# Side chains at the interface of a minibinder and a DUF1507 protein

The target was a DUF1507 family protein from Enterococcaceae. Its binding site was a largely helical surface of mixed nonpolar, polar and charged residues, faced by helices 2 and 3 of a 77-residue minibinder.

Target sequence: MLLNIIKDDALEALNQEASKIRQLITNQRNYQCITQCKAFEEVVDTQMFGFSKQVEYAQKIGILTREEGTKLIVSLEQELNQVYGLVYDEQKKKDLSNERK

Starting binder: GRREREAQEIYDEYKAKLEAEPSPVGVVIIVSEALSLFSALLAEEPESDEDLQAADRITYAFFDVADRRFDEALAAQ

Here is the predicted structure of the unmutated complex.
Amino acid sequence: MLLNIIKDDALEALNQEASKIRQLITNQRNYQCITQCKAFEEVVDTQMFGFSKQVEYAQKIGILTREEGTKLIVSLEQELNQVYGLVYDEQKKKDLSNERK
Amino acid sequence: GRREREAQEIYDEYKAKLEAEPSPVGVVIIVSEALSLFSALLAEEPESDEDLQAADRITYAFFDVADRRFDEALAAQ
């Protein structure tokens, strides 16, 4: 019972960190950077690495099982792939509009 | 630029906290706080690609410190 309460708090904190990573990608300024600067992609990769470290530490101190940690990582990667795809598609539409000139 | 300077300040402060913390649970708390600050900083509108990359390199270097400290604290239990 107490372990489940600590676990719920840890899951909420990890989901909040995942939300910050999604926000980084969907920010309008960062959206423009995704298509024009490699630095932004490195930042997203770094944030994902940090998230994986938090999951790893939680597993090693016994708050999460390996299966639970894997699900968190895979779920976030799937969500980011969907968001990343939308950002890329929107940029392609802008590029096509500019080429009509 | 500013992002790099602020990232360095976070790095220096939280590295010192990590060096002083003997327990792995305490290390996790310190790392979580530091990563939250780094994330907020990196999510801000960058002044330039170079400024963002510099702040990101400092953030990545912090992960190396965090790994080392966590492993040391865990082994000392």

All structures, and every verdict on whether a swap strengthened, weakened or maintained binding, came from computation rather than experiment. Each mutant was built on and compared with the template, meaning the best design so far. Swaps always refer to the binder.

## The middle of helices 2 and 3

L52M+D56Q changed two residues that touched the target's Val43. Binder Asp56 also hydrogen-bonded to target Thr46 and lay near the like-charged Glu42. The pair was predicted to be neutral and was not kept. Methionine still met Val43, while glutamine bonded to the Glu42 backbone but left Thr46, so relief of repulsion may have been offset by lost contact.

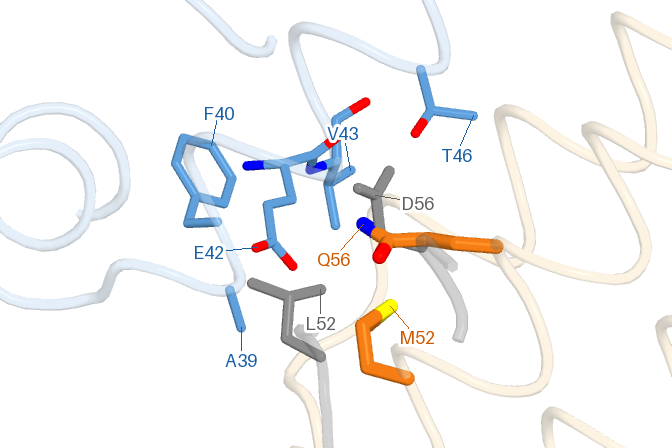
L52M+D56Q, with old side chains in gray, new ones in orange and target residues, including Glu42, Val43 and Thr46, in blue. In every panel, a dashed line is a polar contact in that particular model; a bond that most other predictions lack is treated as absent in the text.

S32L replaced a serine that only grazed the target's Gln54. Computed binding held steady, and the template stayed. Leucine reached target Ala13 and Gln54, but binder Leu35 lost Gln54, suggesting an even trade.

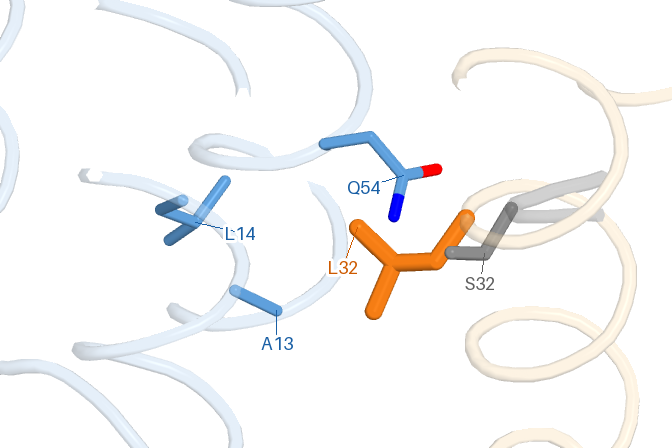
S32L beside target Ala13, Leu14 and Gln54.

F63K removed a ring that lay against the target's Phe49 and Gly50. Predicted affinity decreased. Lysine kept Gly50 and bonded to the backbone of target Thr46, but lost Phe49. Placing a positive charge near the target's Lys53 may have been costly.

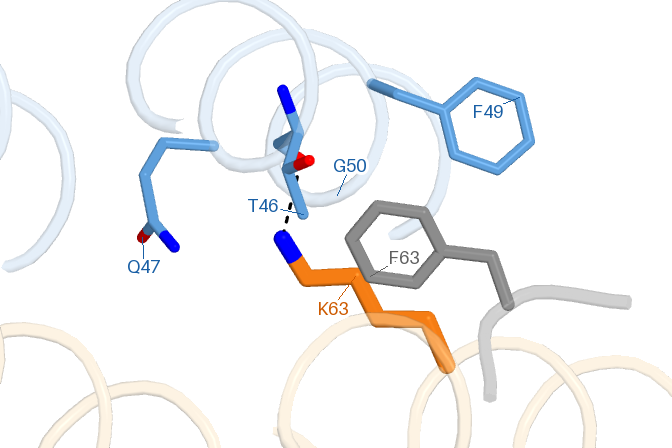
F63K with target Thr46, Phe49 and Gly50.

A40D altered an alanine with no lasting contact to the target. The swap was computed to be favorable and entered the template. Aspartate formed a salt bridge with target Lys20, the likely source of the gain.

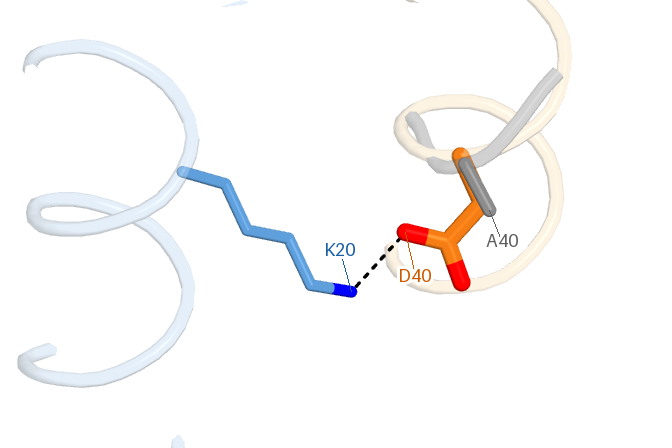
A40D beside target Lys20.

L35Y enlarged a residue resting on the target's Gly50 and Gln54. It was predicted to be tolerated, without benefit, so leucine stayed. Tyrosine additionally reached target Glu17, Gln47 and Phe51, but binder Ser39 lost its hydrogen bond to Gln47, perhaps cancelling the gain.

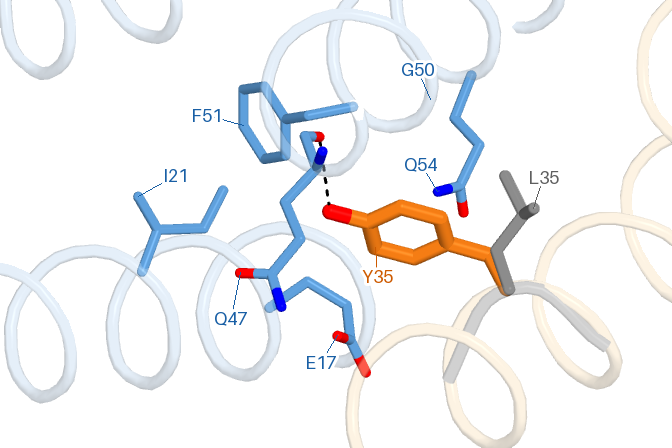
L35Y among target Glu17, Gln47, Gly50, Phe51 and Gln54.

## Around target Glu42 and across the site

I29F+D56R changed an isoleucine without a steady partner and the aspartate that bonded to target Thr46 beside Glu42. Predicted affinity increased, and this mutant became the template. Phe29 covered the target's Ile6, Asp9 and Ala10. Arg56 kept the Thr46 bond, lay along Glu42 and bonded to its backbone. Both added burial and a better charge match plausibly helped, but neither swap was tested alone.

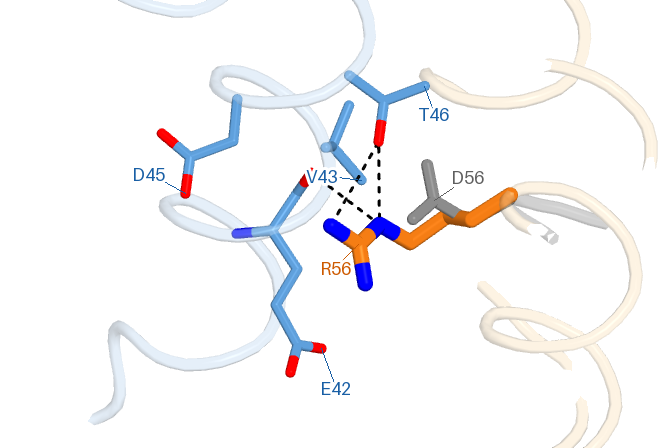
D56R with target Glu42, Asp45 and Thr46.

F63D put an acid in place of the ring touching target Phe49, Gly50 and Lys53. Computed binding was about unchanged, and phenylalanine was retained. Aspartate touched only Phe49. The ring thus seemed dispensable here, and the earlier lysine penalty may have reflected charge, although the templates differed.

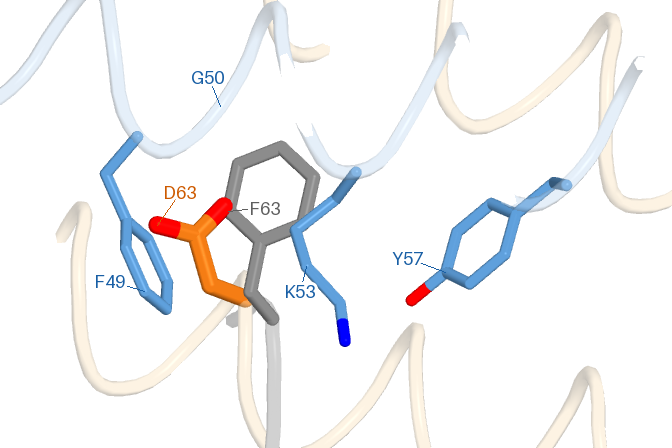
F63D near target Phe49, Gly50 and Lys53.

S36E+R56L replaced a serine bonded to target Lys20 and the arginine bonded to Glu42 and Thr46. The combination was predicted to be damaging. Glu36 made a salt bridge with Lys20, while Leu56 merely leaned on Thr46. The lost hydrogen bonds may have outweighed the new charge pair, though either swap could have been responsible.

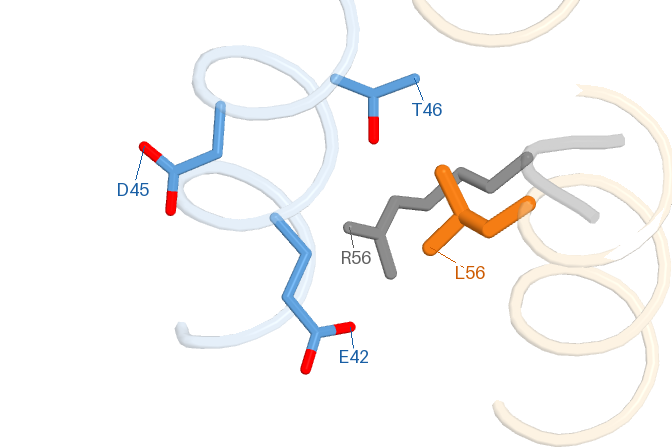
R56L with target Glu42, Asp45 and Thr46.

## Opposite target Gln54

S32T added a methyl group to a serine that, in this template, hydrogen-bonded to the target's Gln54. Computed binding went down. Threonine kept that bond, so the contacts did not explain the result. Its branched beta carbon may have suited the helix poorly.

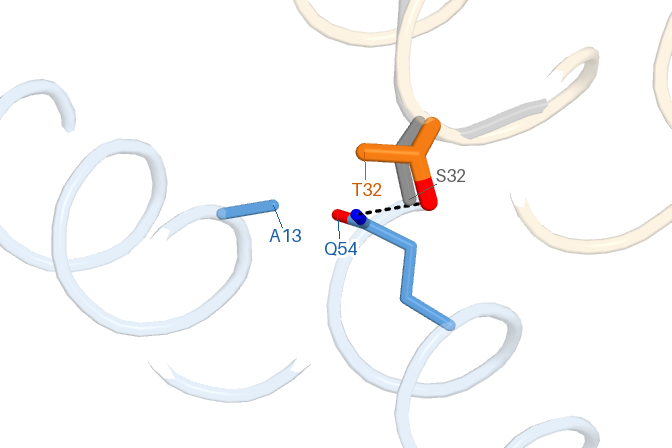
S32T beside target Ala13 and Gln54.

S32Y exchanged the same Gln54-bonded serine for a large aromatic residue. The mutant was predicted to be neutral, leaving serine in place. Tyrosine spread over target Ala10, Ala13 and Leu14 and bonded to the Gln54 backbone, while binder Leu35 lost target Glu17. As with leucine, there appeared to be room for bulk but no reward.

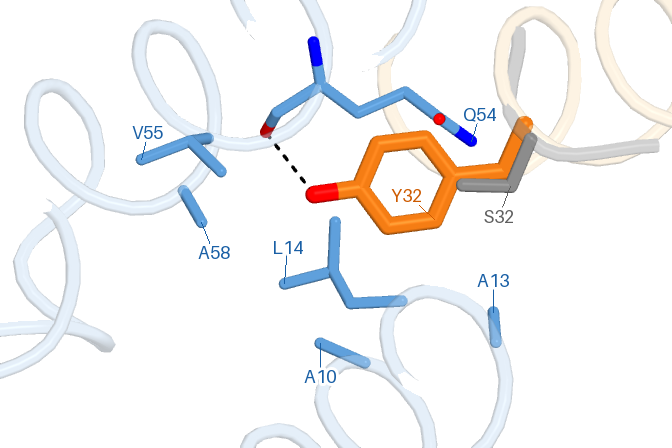
S32Y among target Ala10, Ala13, Leu14 and Gln54.

## Around target Lys20, Thr46 and Gln47

S39T+Y60I changed a serine bonded to target Glu17 and Gln47, and a tyrosine that lay on target Thr46 and Phe49 and bonded to the former. Predicted affinity decreased sharply. Thr39 still bonded to both partners, whereas Ile60 scarcely reached Thr46. That pointed toward the missing ring, although this pair could not separate the effects.

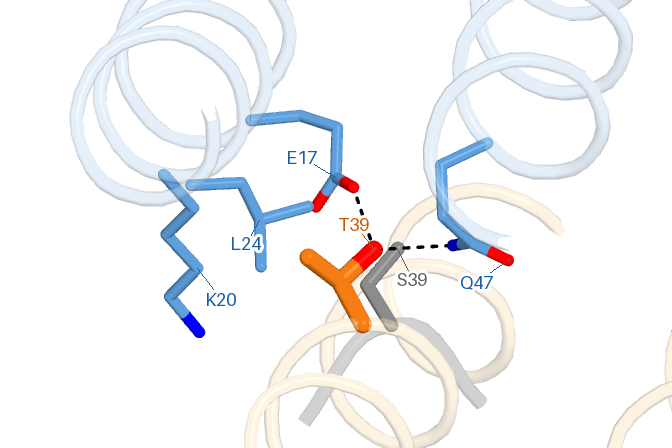
S39T with target Glu17, Lys20 and Gln47.

S39F+L52F replaced that serine again, along with a leucine touching target Ala39 and Val43. The mutant was computed to be unfavorable. Phe39 contacted target Thr46, Gln47 and Gly50 without the serine's hydrogen bonds, and Phe52 added contact with Glu42. Covering polar groups without bonding to them may have been the cost, at either position.

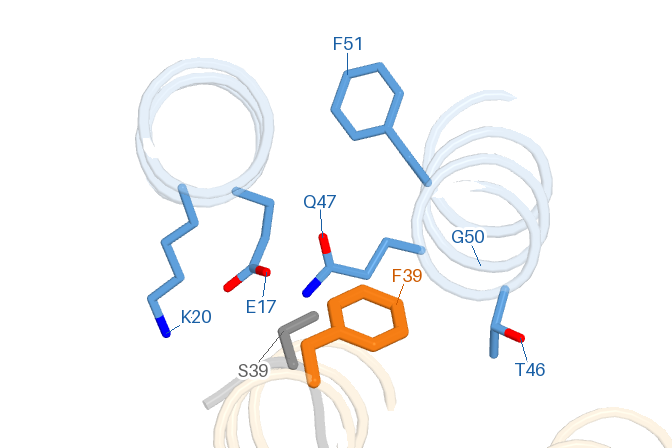
S39F among target Glu17, Thr46, Gln47 and Gly50.

D40Q+A43Y altered the aspartate paired with target Lys20 and an alanine that lightly brushed Leu24, Val43 and Gln47. Together they were predicted to be deleterious. Tyr43 settled against Leu24, but Gln40 found no stable partner, and binder Phe29 lost its target contacts. Losing the salt bridge probably contributed, given the earlier A40D result.

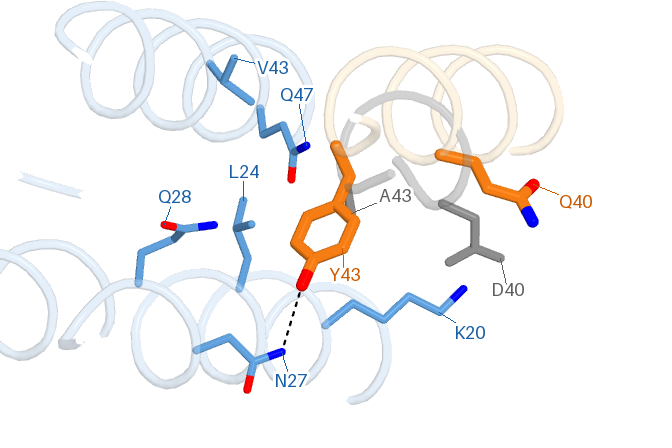
D40Q+A43Y near target Lys20, Leu24, Val43 and Gln47.

Y60V changed only the tyrosine lying on target Thr46 and Phe49. Computed binding went down steeply. Valine made no consistent contact, and the other contacts were unchanged, which tied the loss to this position. The short side chain probably could not span the gap.

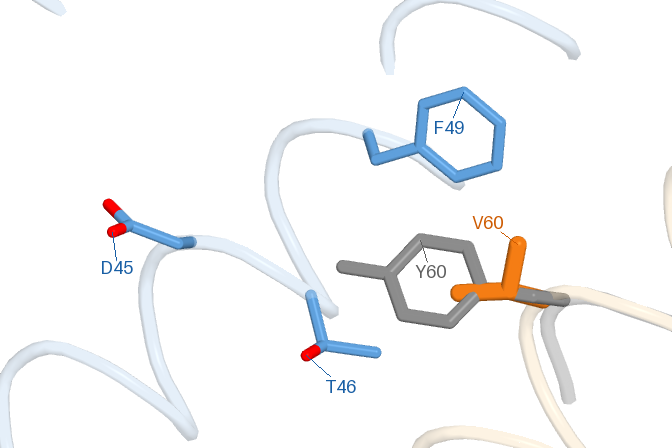
Y60V with target Asp45, Thr46 and Phe49.

D40K+Y60Q reversed the charge facing target Lys20 and replaced the same tyrosine over Thr46 and Phe49. The pair was predicted to be severely damaging. Lys40 had no steady partner, and Gln60 only skimmed Thr46. Loss of the salt bridge and of the ring likely both counted.

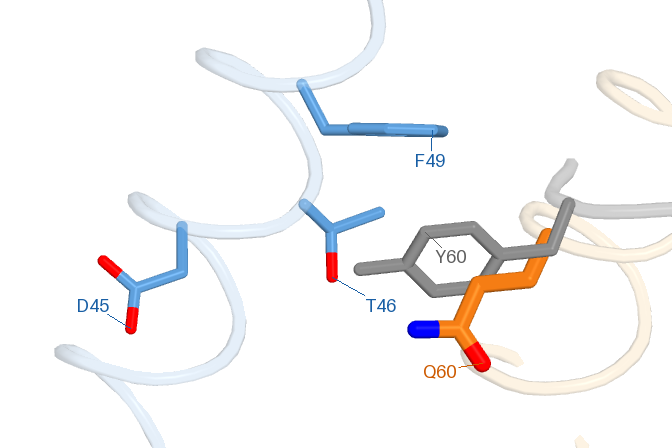
Y60Q beside target Asp45, Thr46 and Phe49.

## Along the target from Phe49 to Ile61

V28F enlarged a valine in contact with the target's Tyr57 and Ile61. It was predicted to be advantageous and joined the template. Phenylalanine kept both partners and added target Ala10, Leu14, Gln54 and Ala58. The ring apparently filled a mostly nonpolar space between target helices that valine had left open.

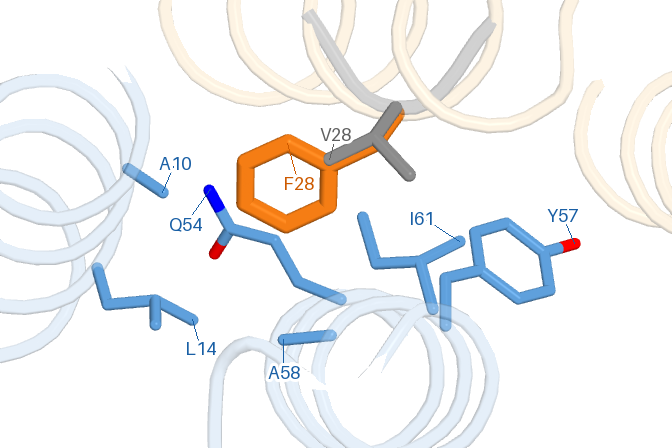
V28F among target Ala10, Leu14, Gln54, Tyr57, Ala58 and Ile61.

Y60F removed the hydroxyl from the tyrosine that bonded to target Thr46 and touched Phe49. Predicted affinity stayed about level, and the template kept tyrosine. Phenylalanine lost the bond but still covered both residues. Set beside the isoleucine, valine and glutamine mutants, this suggested that the ring mattered much more than the hydroxyl.

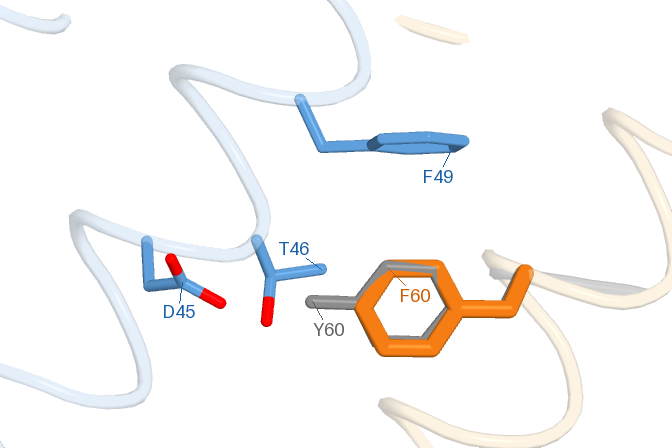
Y60F with target Asp45, Thr46 and Phe49.

A66Y replaced an alanine sitting against the target's Tyr57. The swap was computed to be unfavorable. Tyrosine touched target Lys53, Gln54 and Tyr57 and bonded to Gln54, but binder Phe28 lost Tyr57, and binder Pro24 and Val25 lost Ile61. The large ring may have crowded neighbors that already fitted well.

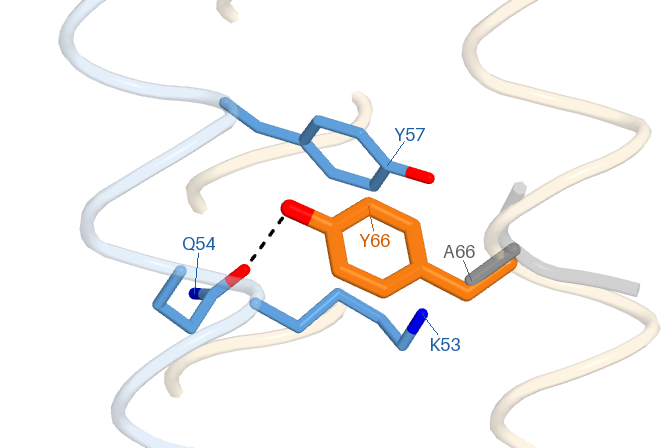
A66Y near target Lys53, Gln54 and Tyr57.

F70I exchanged a ring that spanned target Tyr57, Lys60 and Ile61. It was predicted to be tolerated but brought no gain and was not adopted. Isoleucine retained Tyr57 and Ile61, while binder Asp71 formed a salt bridge with Lys60, possibly compensating for the smaller side chain.

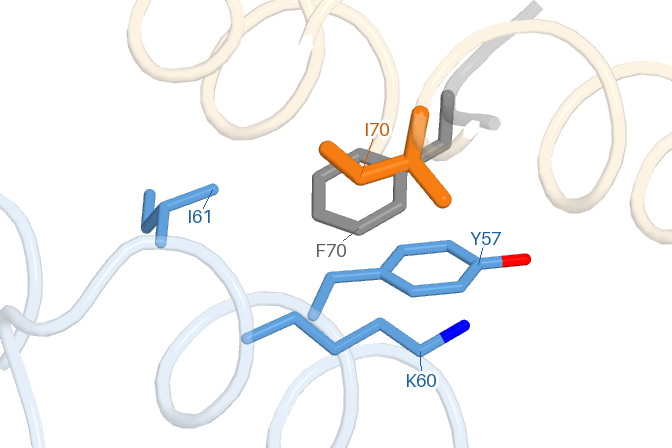
F70I beside target Tyr57, Lys60 and Ile61.

## The whole interface

The best design carried V28F+I29F+A40D+D56R, and its computed binding was far better than that of the starting binder.

Final binder: GRREREAQEIYDEYKAKLEAEPSPVGVFFIVSEALSLFSDLLAEEPESDEDLQAARRITYAFFDVADRRFDEALAAQ

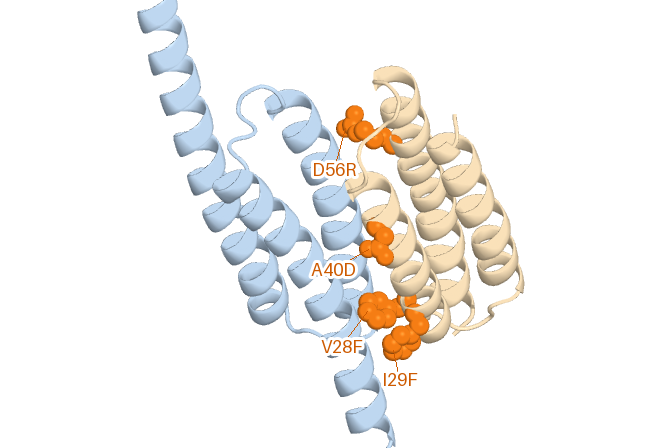
The final complex, with the target in pale blue, the binder in pale orange and the side chains changed by V28F+I29F+A40D+D56R as orange spheres.

The predictions favored an aromatic ring at binder position 60, either tyrosine or phenylalanine, over target Thr46 and Phe49. They also favored phenylalanine at 28, between target Leu14 and Tyr57, and aspartate at 40, opposite Lys20. Phenylalanine at 29 and arginine at 56 were favored as a pair. The hydrogen-bonding serines at 36 and 39 seemed worth keeping, although they were changed only in double mutants.

Binder positions 32, 35, 63 and 70 accepted some quite different side chains without predicted gain, so extra contact alone was a poor guide. The predictions argued most strongly against losing the ring at 60. They also disfavored threonine at 32, lysine at 63, tyrosine at 66, and the combinations that removed the acid at 40 or the arginine at 56.